Q: The target is an addiction module toxin of the RelE/StbE family from Helicobacter, and the binder is a nanobody.

Target sequence: MKVQNQRVFLELKKLCQMTSLFKRMLKSLNPQDLSKLKIMIRTILSGKQLPRNYAKHPLKSQATYLDCHVRPDLVLIYRHDNSGLLLVDLGKHNKVFKK

Starting nanobody, numbered straight along the chain rather than by an antibody scheme: QVQLQESGGGLVQAGGSLKLSCTASGLTSSIKQMGWFRQIARKKREFVASIIISLGDANYLDSVKGRFIISRDDAKNTLYLQMNSLKPEDTAVYYCAAAKNVRPGGKFIPYDYWGQGTQVTVSS

This is the structural model for those sequences.
């Protein structure tokens, strides 16, 4: 794992929970997308919500997961409630929303 | 396993300042967020300010922005609330709170651990 990605992983571990899928995607993220991801997560944590067009795709009927676009073709799937922030998946739109 | 103790409350004239302290003890490494809440007489407890421990990012109730400053001394496990330009409507019992996860912002969300509260009274 690149030094930069390992540093972000350790920072995120102090803030939220992550699935094994998200951790794998984080490991290979390029530096520019890694920087954008950090900003997005900090925005989510501050309670400043992004416009609804970023978080408008519920994934399952029994659970509400949100999505947001770190950039146009890089999507973060997450949940943020009284149990905290859970980072679920990260990747291209068609892979994250596989049919 | 986390105990919170507030201090620094008291009586102050309008326009004055107070600094509240909250010392955390016990399993404090589990805390990811701390905050201040207040209970104004005959009203529900309301959010005042919060800080994310690892980032230092703060959020404030709109009516206290620019007047109140939340801060933390990590070495002392102590949370502070500097209250400036106090108004009679700030009169309340102020509570320190801590959470094991970072809560969504906005409305009152119960934290995991609470102090006993400290009275702040602002006279005209």
């Amino acid at each position: 794992m690149k030094v930069q990605n390992q540093r972000v992983f350790l920072e995120l571990k102090k803030l939220c929970q992550m699935t094994s899928l998200f951790k794998r995607m984080l490991k290979s993220l390029n530096p520019q997308d890694l920087s954008k991801l950090k900003i997005m997560i900090r925005t989510i944590l501050s309670g400043k919500q992004l416009p609804r067009n970023y978080a408008k795709h519920p994934l399952k009927s029994q659970a509400t997961y949100l999505d947001c676009h770190v950039r146009p073709d890089l999507v973060l799937i997450y949940r943020h409630d009284n149990s905290g922030l859970l980072l679920v998946d990260l990747g291209k739109h068609n892979k994250v929303f596989k049919k | 396993q986390v105990q919170l103790q507030e201090s620094g409350g008291g009586l102050v004239q309008a326009g004055g300042s107070l600094k509240l302290s909250c010392t955390a003890s016990g399993l404090t490494s589990s805390i990811k967020q701390m905050g201040w809440f207040r209970q104004i007489a005959r009203k529900k407890r309301e959010f005042v300010a919060s800080i994310i421990i690892s980032l230092g990012d703060a959020n404030y109730l709109d009516s206290v922005k620019g007047r109140f400053i939340i801060s933390r001394d990590d070495a002392k496990n102590t949370l502070y609330l500097q209250m400036n330009s106090l108004k009679p409507e700030d009169t309340a019992v102020y509570y320190c709170a801590a959470a094991k996860n970072v809560r969504p912002g906005g409305k009152f969300i119960p934290y995991d651990y609470w102090g006993q509260g400290t009275q702040v009274t602002v006279s005209s």

All the structures and binding outcomes discussed here are computed by a structure prediction model; none is measured. Take Phe108 to Ser first, in the nanobody's CDR3. Would this variant bind the target better or worse than the starting design?

A: Better, by prediction. In the starting design, the binder's Phe108 has no steady contact with the target. Ser108 is modelled making a hydrogen bond to the target's Asn82. A likely reason for the gain is that a small polar side chain suits a polar neighbour such as Asn82, whereas a large greasy ring has little to offer it. Ser108 is carried forward, and this variant becomes the working design.

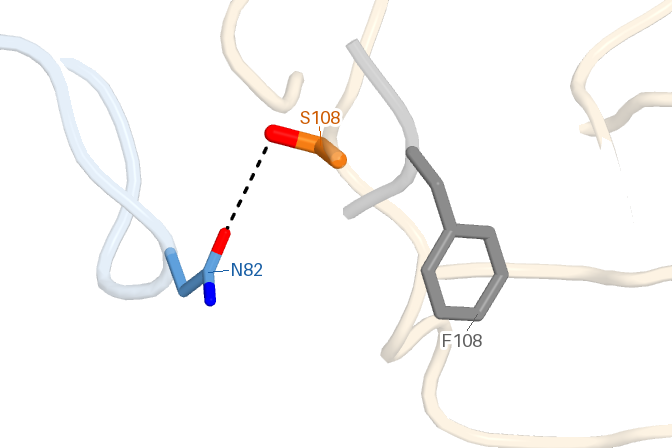
Phe108 to Ser, with the old binder laid onto the new pose: old side chain gray, new one orange, and the target's Asn82 blue. Here and below, any dashes link polar atoms that lie close in one sampled model; only those that persist from model to model count as bonds in the text.

Q: Briefly: Lys32 to Asp, in CDR1, and binding?

A: Impairs it severely, according to the prediction. In the working design the binder's Lys32 lies against the target's Lys14. With Asp32 the model finds no placement on the target it can trust, so there are no new contacts to read. Charge alone would have suggested the opposite, since an acid should attract Lys14. One inference is that the length of the lysine chain matters here, and aspartate is much shorter. The mutation is dropped and Lys32 stays.

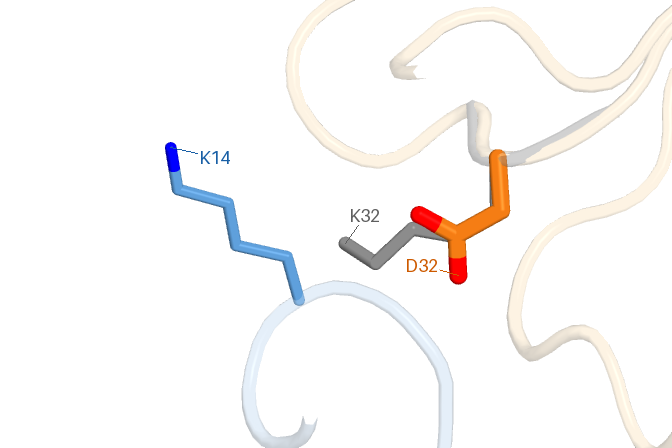
Lys32 to Asp, with the variant laid onto the earlier design's pose, beside the target's Lys14.

Q: Choose one label for Leu55 to Phe, in CDR2: beneficial, detrimental, or neutral.

A: Detrimental, as predicted, though not among the most drastic losses. Leu55 of the binder rests against the target's Leu15 and Arg42. Phe55 keeps both neighbours and also reaches the target's Leu45, so a tally of contacts would point the wrong way. The contacts do not show where the cost arises; perhaps the bulkier aromatic ring is harder to accommodate than leucine. The working design keeps Leu55.

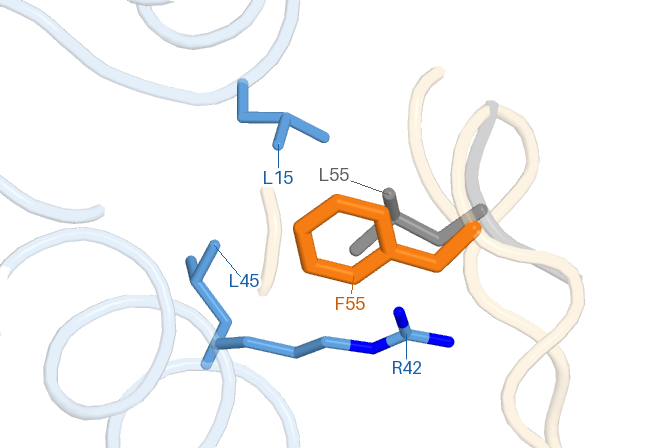
Leu55 to Phe, with the target's Leu15, Arg42 and Leu45.

Q: Would the Ile52 to Asn variant, also changed in CDR2, bind better or worse than the working design?

A: Far worse, the model predicts. Ile52 of the binder sits against the target's Leu45, one nonpolar side chain on another. Once asparagine takes its place, the predicted complex loses its definition and no contact can be assigned to Asn52. The probable reason is polarity: an amide is a poor partner for the greasy side chain of Leu45. Ile52 remains in the working design.

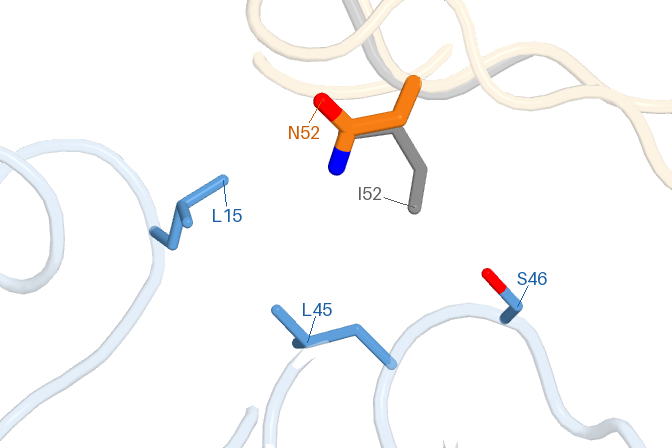
Ile52 to Asn, with the variant laid onto the earlier design's pose, near the target's Leu15, Leu45 and Ser46.

Q: Briefly: Ile52 to Phe and binding?

A: Impairs it, again by a wide predicted margin. This mutation keeps the side chain nonpolar, so polarity cannot be the objection. Ile52 touches the target's Leu45, while Phe52 leaves the model without a dependable pose. Size is the likelier trouble: phenylalanine is larger than isoleucine and carries a flat aromatic ring, which this spot may not have room for. The working design is unchanged.

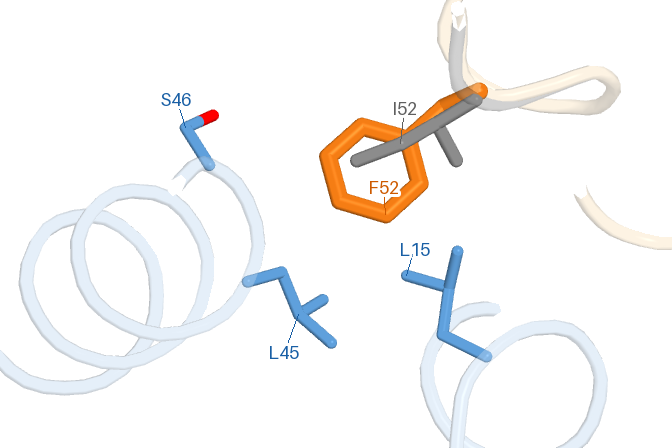
Ile52 to Phe, with the variant laid onto the earlier design's pose, near the target's Leu15, Leu45 and Ser46.

Q: Choose one label for Arg103 to Thr, in CDR3: beneficial, detrimental, or neutral.

A: Detrimental, and strongly so in the prediction. The side chain of the binder's Arg103 makes a hydrogen bond to the backbone of the target's Asn82 and also lies against that residue. The threonine variant gives no reliable docked arrangement, so neither interaction can be traced. Threonine can form hydrogen bonds too, but it is much shorter than arginine and probably cannot cover the same distance. Arg103 is retained.

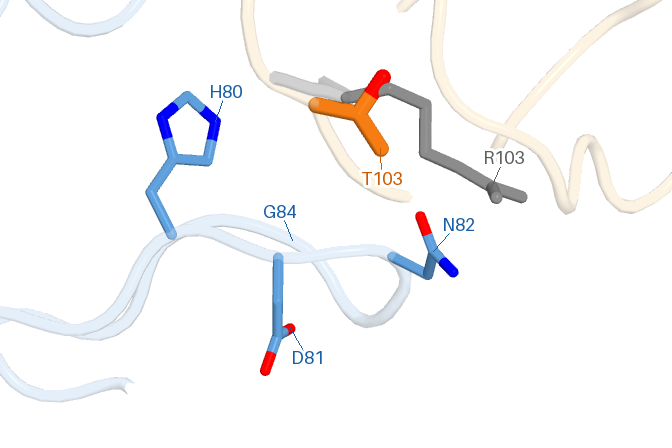
Arg103 to Thr, with the target's His80, Asp81, Asn82 and Gly84.

Q: Would the Ile52 to Ser variant bind better or worse than the working design?

A: Far worse, by prediction. The contact at stake is once more the one between the binder's Ile52 and the target's Leu45. Serine is both smaller and more polar than isoleucine, so it would be expected to offer Leu45 very little nonpolar surface. The model cannot place this variant with any assurance, and no contact for Ser52 is available. Ile52 stays in the working design.

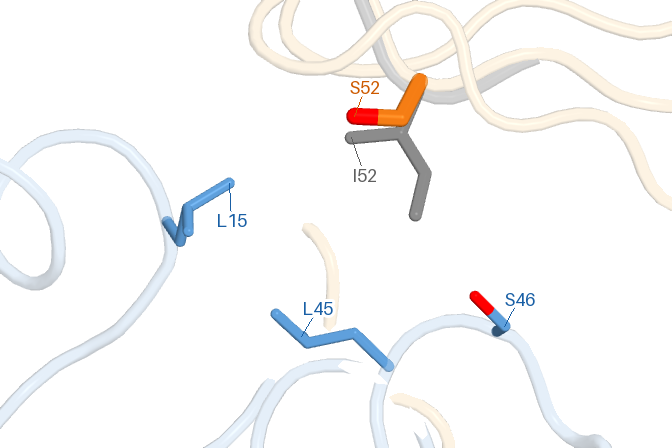
Ile52 to Ser, with the variant laid onto the earlier design's pose, near the target's Leu15, Leu45 and Ser46.

Q: Briefly: Asn59 to Lys, near the end of the CDR2 region, and binding?

A: Impairs it heavily, as modelled. The side chain of the binder's Asn59 forms a hydrogen bond to the backbone of the target's Ser46. With Lys59 the predicted binding arrangement is no longer well defined, and that hydrogen bond cannot be identified. Lysine can also hydrogen bond, but it is longer and positively charged, so it may not fit where the compact, neutral asparagine does. The mutation is not carried forward.

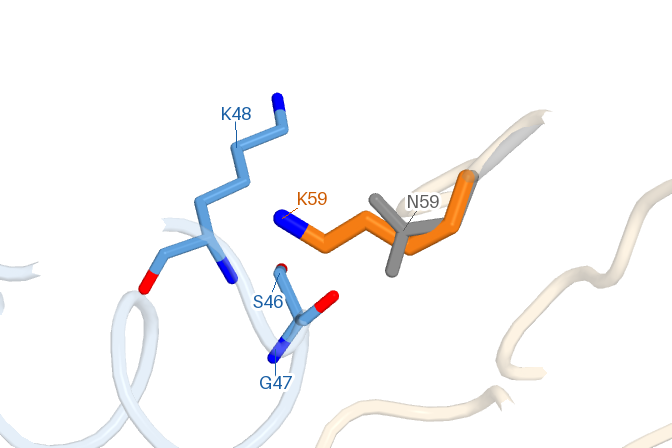
Asn59 to Lys, with the variant laid onto the earlier design's pose, near the target's Ser46, Gly47 and Lys48.

Q: Choose one label for Pro104 to Phe, in CDR3: beneficial, detrimental, or neutral.

A: Detrimental, with a large predicted loss. Pro104 of the binder sits against the target's His80 and Asp81. The phenylalanine variant yields no trustworthy pose, so whether Phe104 could touch either residue is unknown. The likeliest objection is bulk, since phenylalanine is considerably larger than the compact proline it replaces. The working design keeps Pro104.

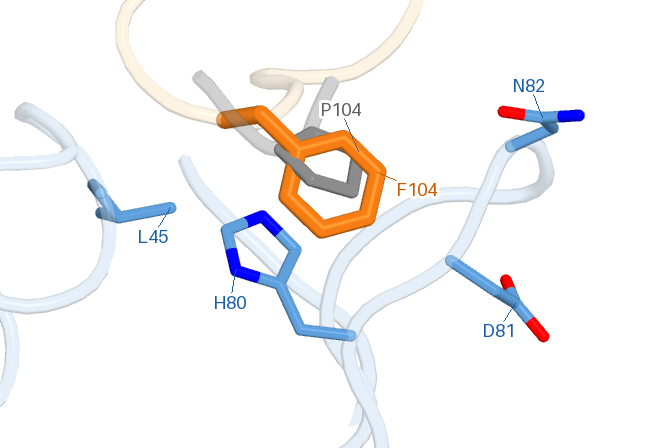
Pro104 to Phe, with the target's Leu45, His80, Asp81 and Asn82.

Q: Would the Pro110 to Gly variant, changed late in CDR3, bind better or worse than the working design?

A: Far worse, the prediction says, and the contacts do not account for it. Pro110 of the binder has only a marginal contact with the target's Asn82, which looks too slight to explain so large a drop. Gly110 has no side chain to offer, and the model does not settle on a pose. The change may act through the loop itself, as glycine is much more flexible than proline, but that is a guess. Pro110 stays for now.

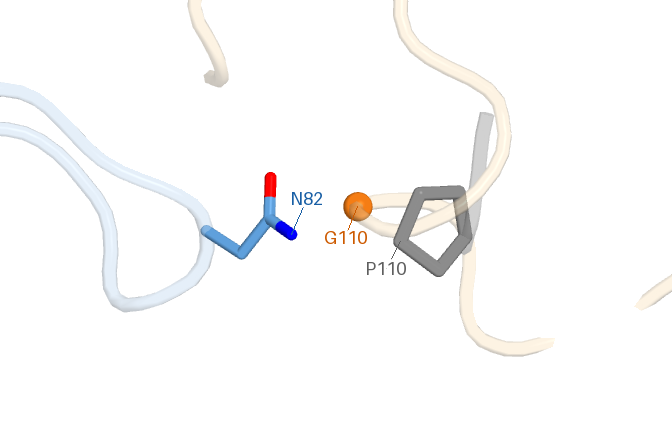
Pro110 to Gly, with the variant laid onto the earlier design's pose, beside the target's Asn82.

Q: Briefly: Arg103 to Lys and binding?

A: Improves it, by prediction. Lys103 does what Arg103 did: its side chain makes a hydrogen bond to the backbone of the target's Asn82 and lies against the same residue. Lysine is also long and positively charged, which plausibly explains why the interaction survives here when it could not be seen with threonine. Why lysine should come out ahead of arginine is not visible in the contacts. Lys103 joins Ser108 in the new working design.

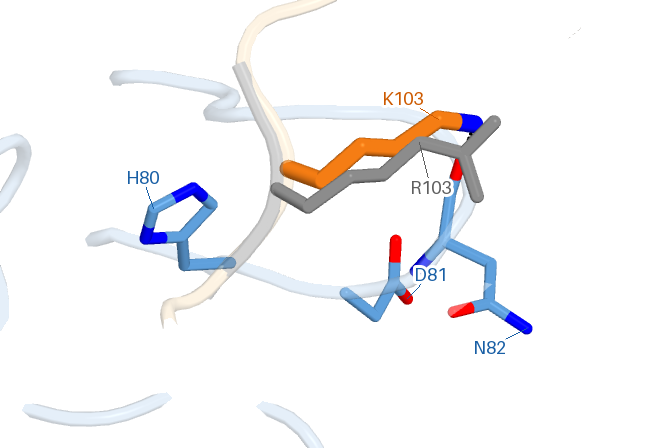
Arg103 to Lys, with the target's His80, Asp81 and Asn82.

Q: Choose one label for Ile52 to Leu: beneficial, detrimental, or neutral.

A: Detrimental, and predicted to be far worse than the working design. Here the pose can be read: Leu52 still rests against the target's Leu45, as Ile52 did. What disappears is a contact elsewhere, between the binder's Ser54 and the target's Lys14. Leucine matches isoleucine in size and polarity but branches at a different point, so the shape of the side chain may be what matters. Ile52 is kept.

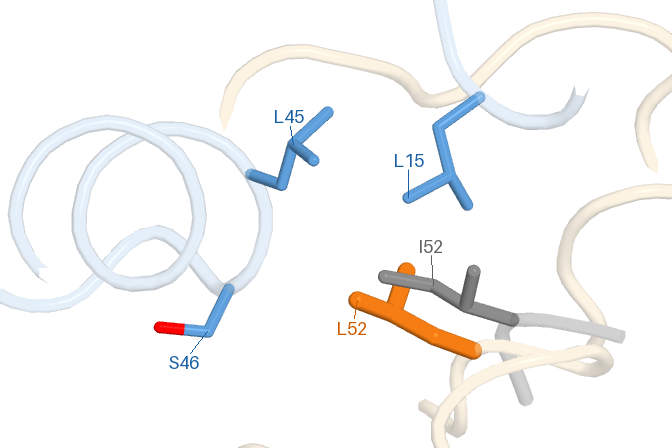
Ile52 to Leu, with the target's Leu15, Leu45 and Ser46.

Q: Now two mutations together: Ser54 to Tyr in CDR2 and Pro110 to Ile in CDR3. Would this variant bind better or worse than the working design?

A: Better, according to the prediction. Tyr54 stays against the target's Lys14, where Ser54 was. Ile110 lies properly against the target's Asn82, which Pro110 only grazed. The binder's Asp57, itself unchanged, also gains a hydrogen bond to the target's Ser46. Larger side chains at both positions may simply cover more of the target, but the two were never tried apart, so neither can be given the credit. Both are carried forward, alongside Ser108 and Lys103.

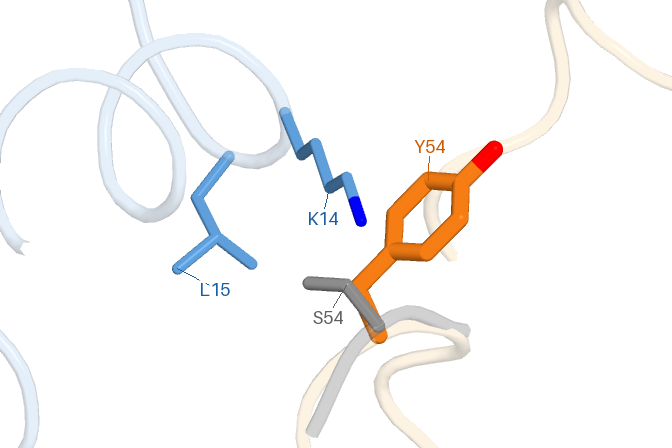
Ser54 to Tyr, from the variant that also carries Pro110 to Ile, with the target's Lys14 and Leu15.

Q: Another pair, both in CDR2: Ile52 to Pro and Asp57 to Lys. Briefly, what happens to binding?

A: It is impaired, with a large predicted loss. In the working design Ile52 sits against the target's Leu45, while Asp57 forms a salt bridge with the target's Arg42 and a hydrogen bond to Ser46. The double variant has no pose firm enough to show any of these. Lysine at 57 would put a positive charge near the positive Arg42, where repulsion is expected. Still, the pair cannot reveal how much of the damage belongs to each mutation. Neither is kept.

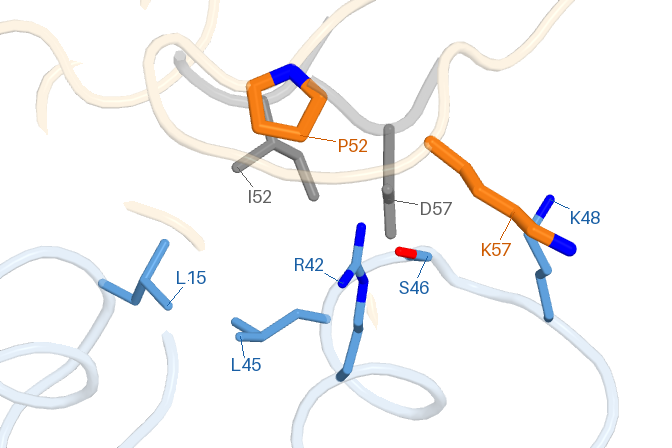
Ile52 to Pro with Asp57 to Lys, the variant laid onto the earlier design's pose, near the target's Leu15, Arg42, Leu45, Ser46 and Lys48.

Q: Ile52 to Asn comes up again, this time with Tyr54, Lys103, Ser108 and Ile110 in place. Choose one label: beneficial, detrimental, or neutral.

A: Detrimental, and again predicted to be far worse. The improved surroundings do not rescue it: Ile52 has its contact with the target's Leu45, and Asn52 leaves the model with no settled pose. The same inference holds, that a polar amide is badly matched to a nonpolar leucine. The working design keeps Ile52.

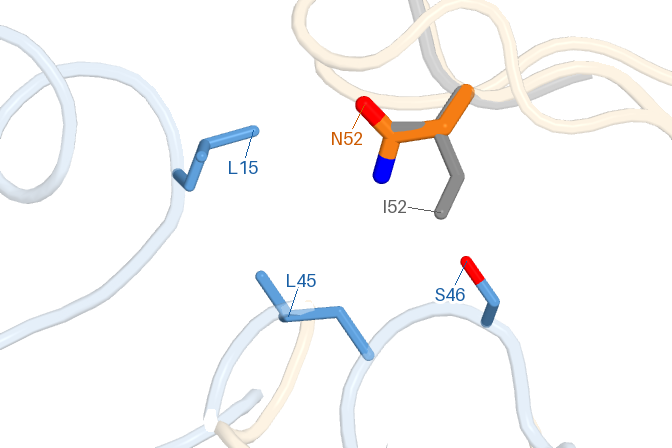
Ile52 to Asn in the later background, with the variant laid onto the earlier design's pose, near the target's Leu15, Leu45 and Ser46.

Q: Ile52 to Leu also returns in this later background. Would it bind better or worse than the working design?

A: Worse, by prediction, but without the very large loss seen earlier. Leu52 again keeps the contact with the target's Leu45, and this time no other contact is reported lost. The milder result may reflect the changed surroundings, though the contacts cannot prove it. As before, the difference in branching is the plainest candidate for leucine's shortfall. Ile52 remains.

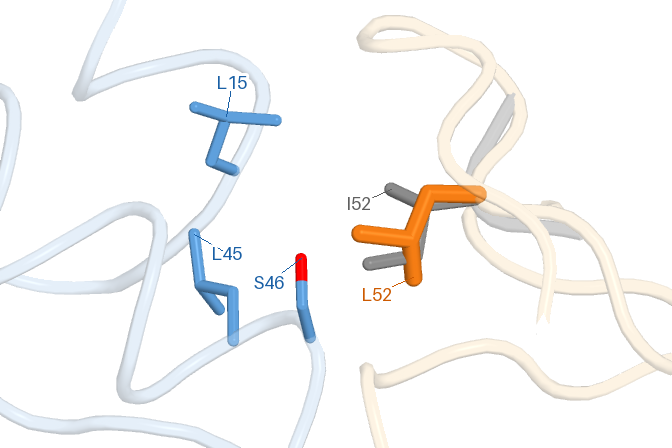
Ile52 to Leu in the later background, with the target's Leu15, Leu45 and Ser46.

Q: Briefly: Val102 to Ser, in CDR3, and binding?

A: Impairs it severely, the model predicts. Val102 of the binder rests its side chain against the target's Leu45, and its backbone makes a hydrogen bond to the target's His80. Neither can be followed in the serine variant, which has no dependable pose. Serine still has a backbone, so the likelier loss is the nonpolar side chain, replaced by something smaller and polar. Val102 stays in the working design.

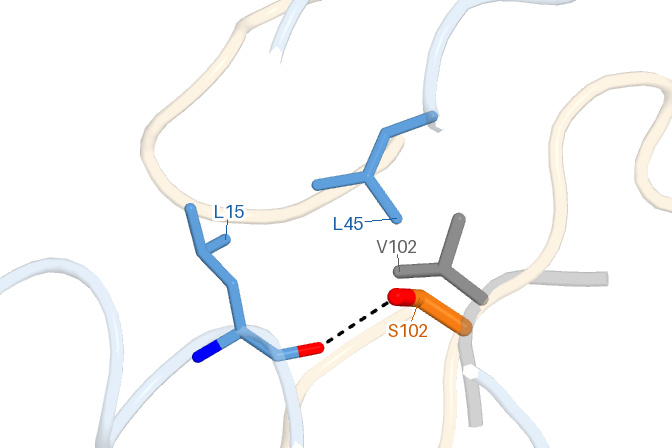
Val102 to Ser, with the target's Leu15 and Leu45.

Q: Which design is the overall best, and how does it compare with the start?

A: It is the variant that brought in Tyr54 and Ile110, on top of Ser108 and Lys103. It is predicted to bind far better than the starting design, although its modelled interface earns only moderate confidence.

Best design: QVQLQESGGGLVQAGGSLKLSCTASGLTSSIKQMGWFRQIARKKREFVASIIIYLGDANYLDSVKGRFIISRDDAKNTLYLQMNSLKPEDTAVYYCAAAKNVKPGGKSIIYDYWGQGTQVTVSS

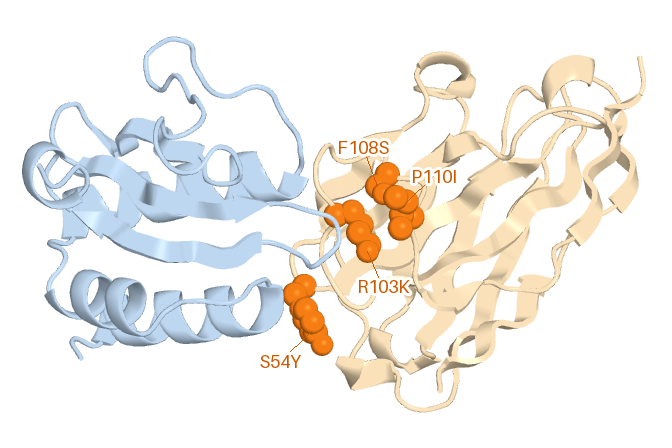
The whole final complex, with the target pale blue, the binder pale orange, and the side chains that differ from the start shown as orange spheres.

Q: What, then, does this target want from a binder?

A: The predictions favor a nonpolar centre facing the target's Leu45, supplied by the binder's Ile52 and Val102. Position 52 is the most demanding one tested: asparagine, serine and phenylalanine all fare far worse, and even leucine falls short. At 102, polar serine is best avoided. Next to this centre, Leu55 suits the target's Leu15 and Arg42, and phenylalanine is no improvement despite its extra contact.

Around that centre, polar side chains of the right length are favored. Asn59 reaches the backbone of the target's Ser46, and lysine does not replace it well. Position 103 wants a long, positively charged side chain for Asn82, with lysine predicted to beat arginine and threonine to fail. An acid at 57 pairs with the target's Arg42; lysine there looks unwise, but it was tried only alongside a change at 52. Lys32 should stay, since aspartate is predicted to be very costly even though the target's Lys14 is positive.

Along the rest of CDR3, compact Pro104 is favored over phenylalanine beside His80 and Asp81, and a small polar serine at 108 suits Asn82. At 110, glycine is the choice to avoid. Isoleucine there and tyrosine at 54 look promising, but they arrived together, so their separate worth remains open.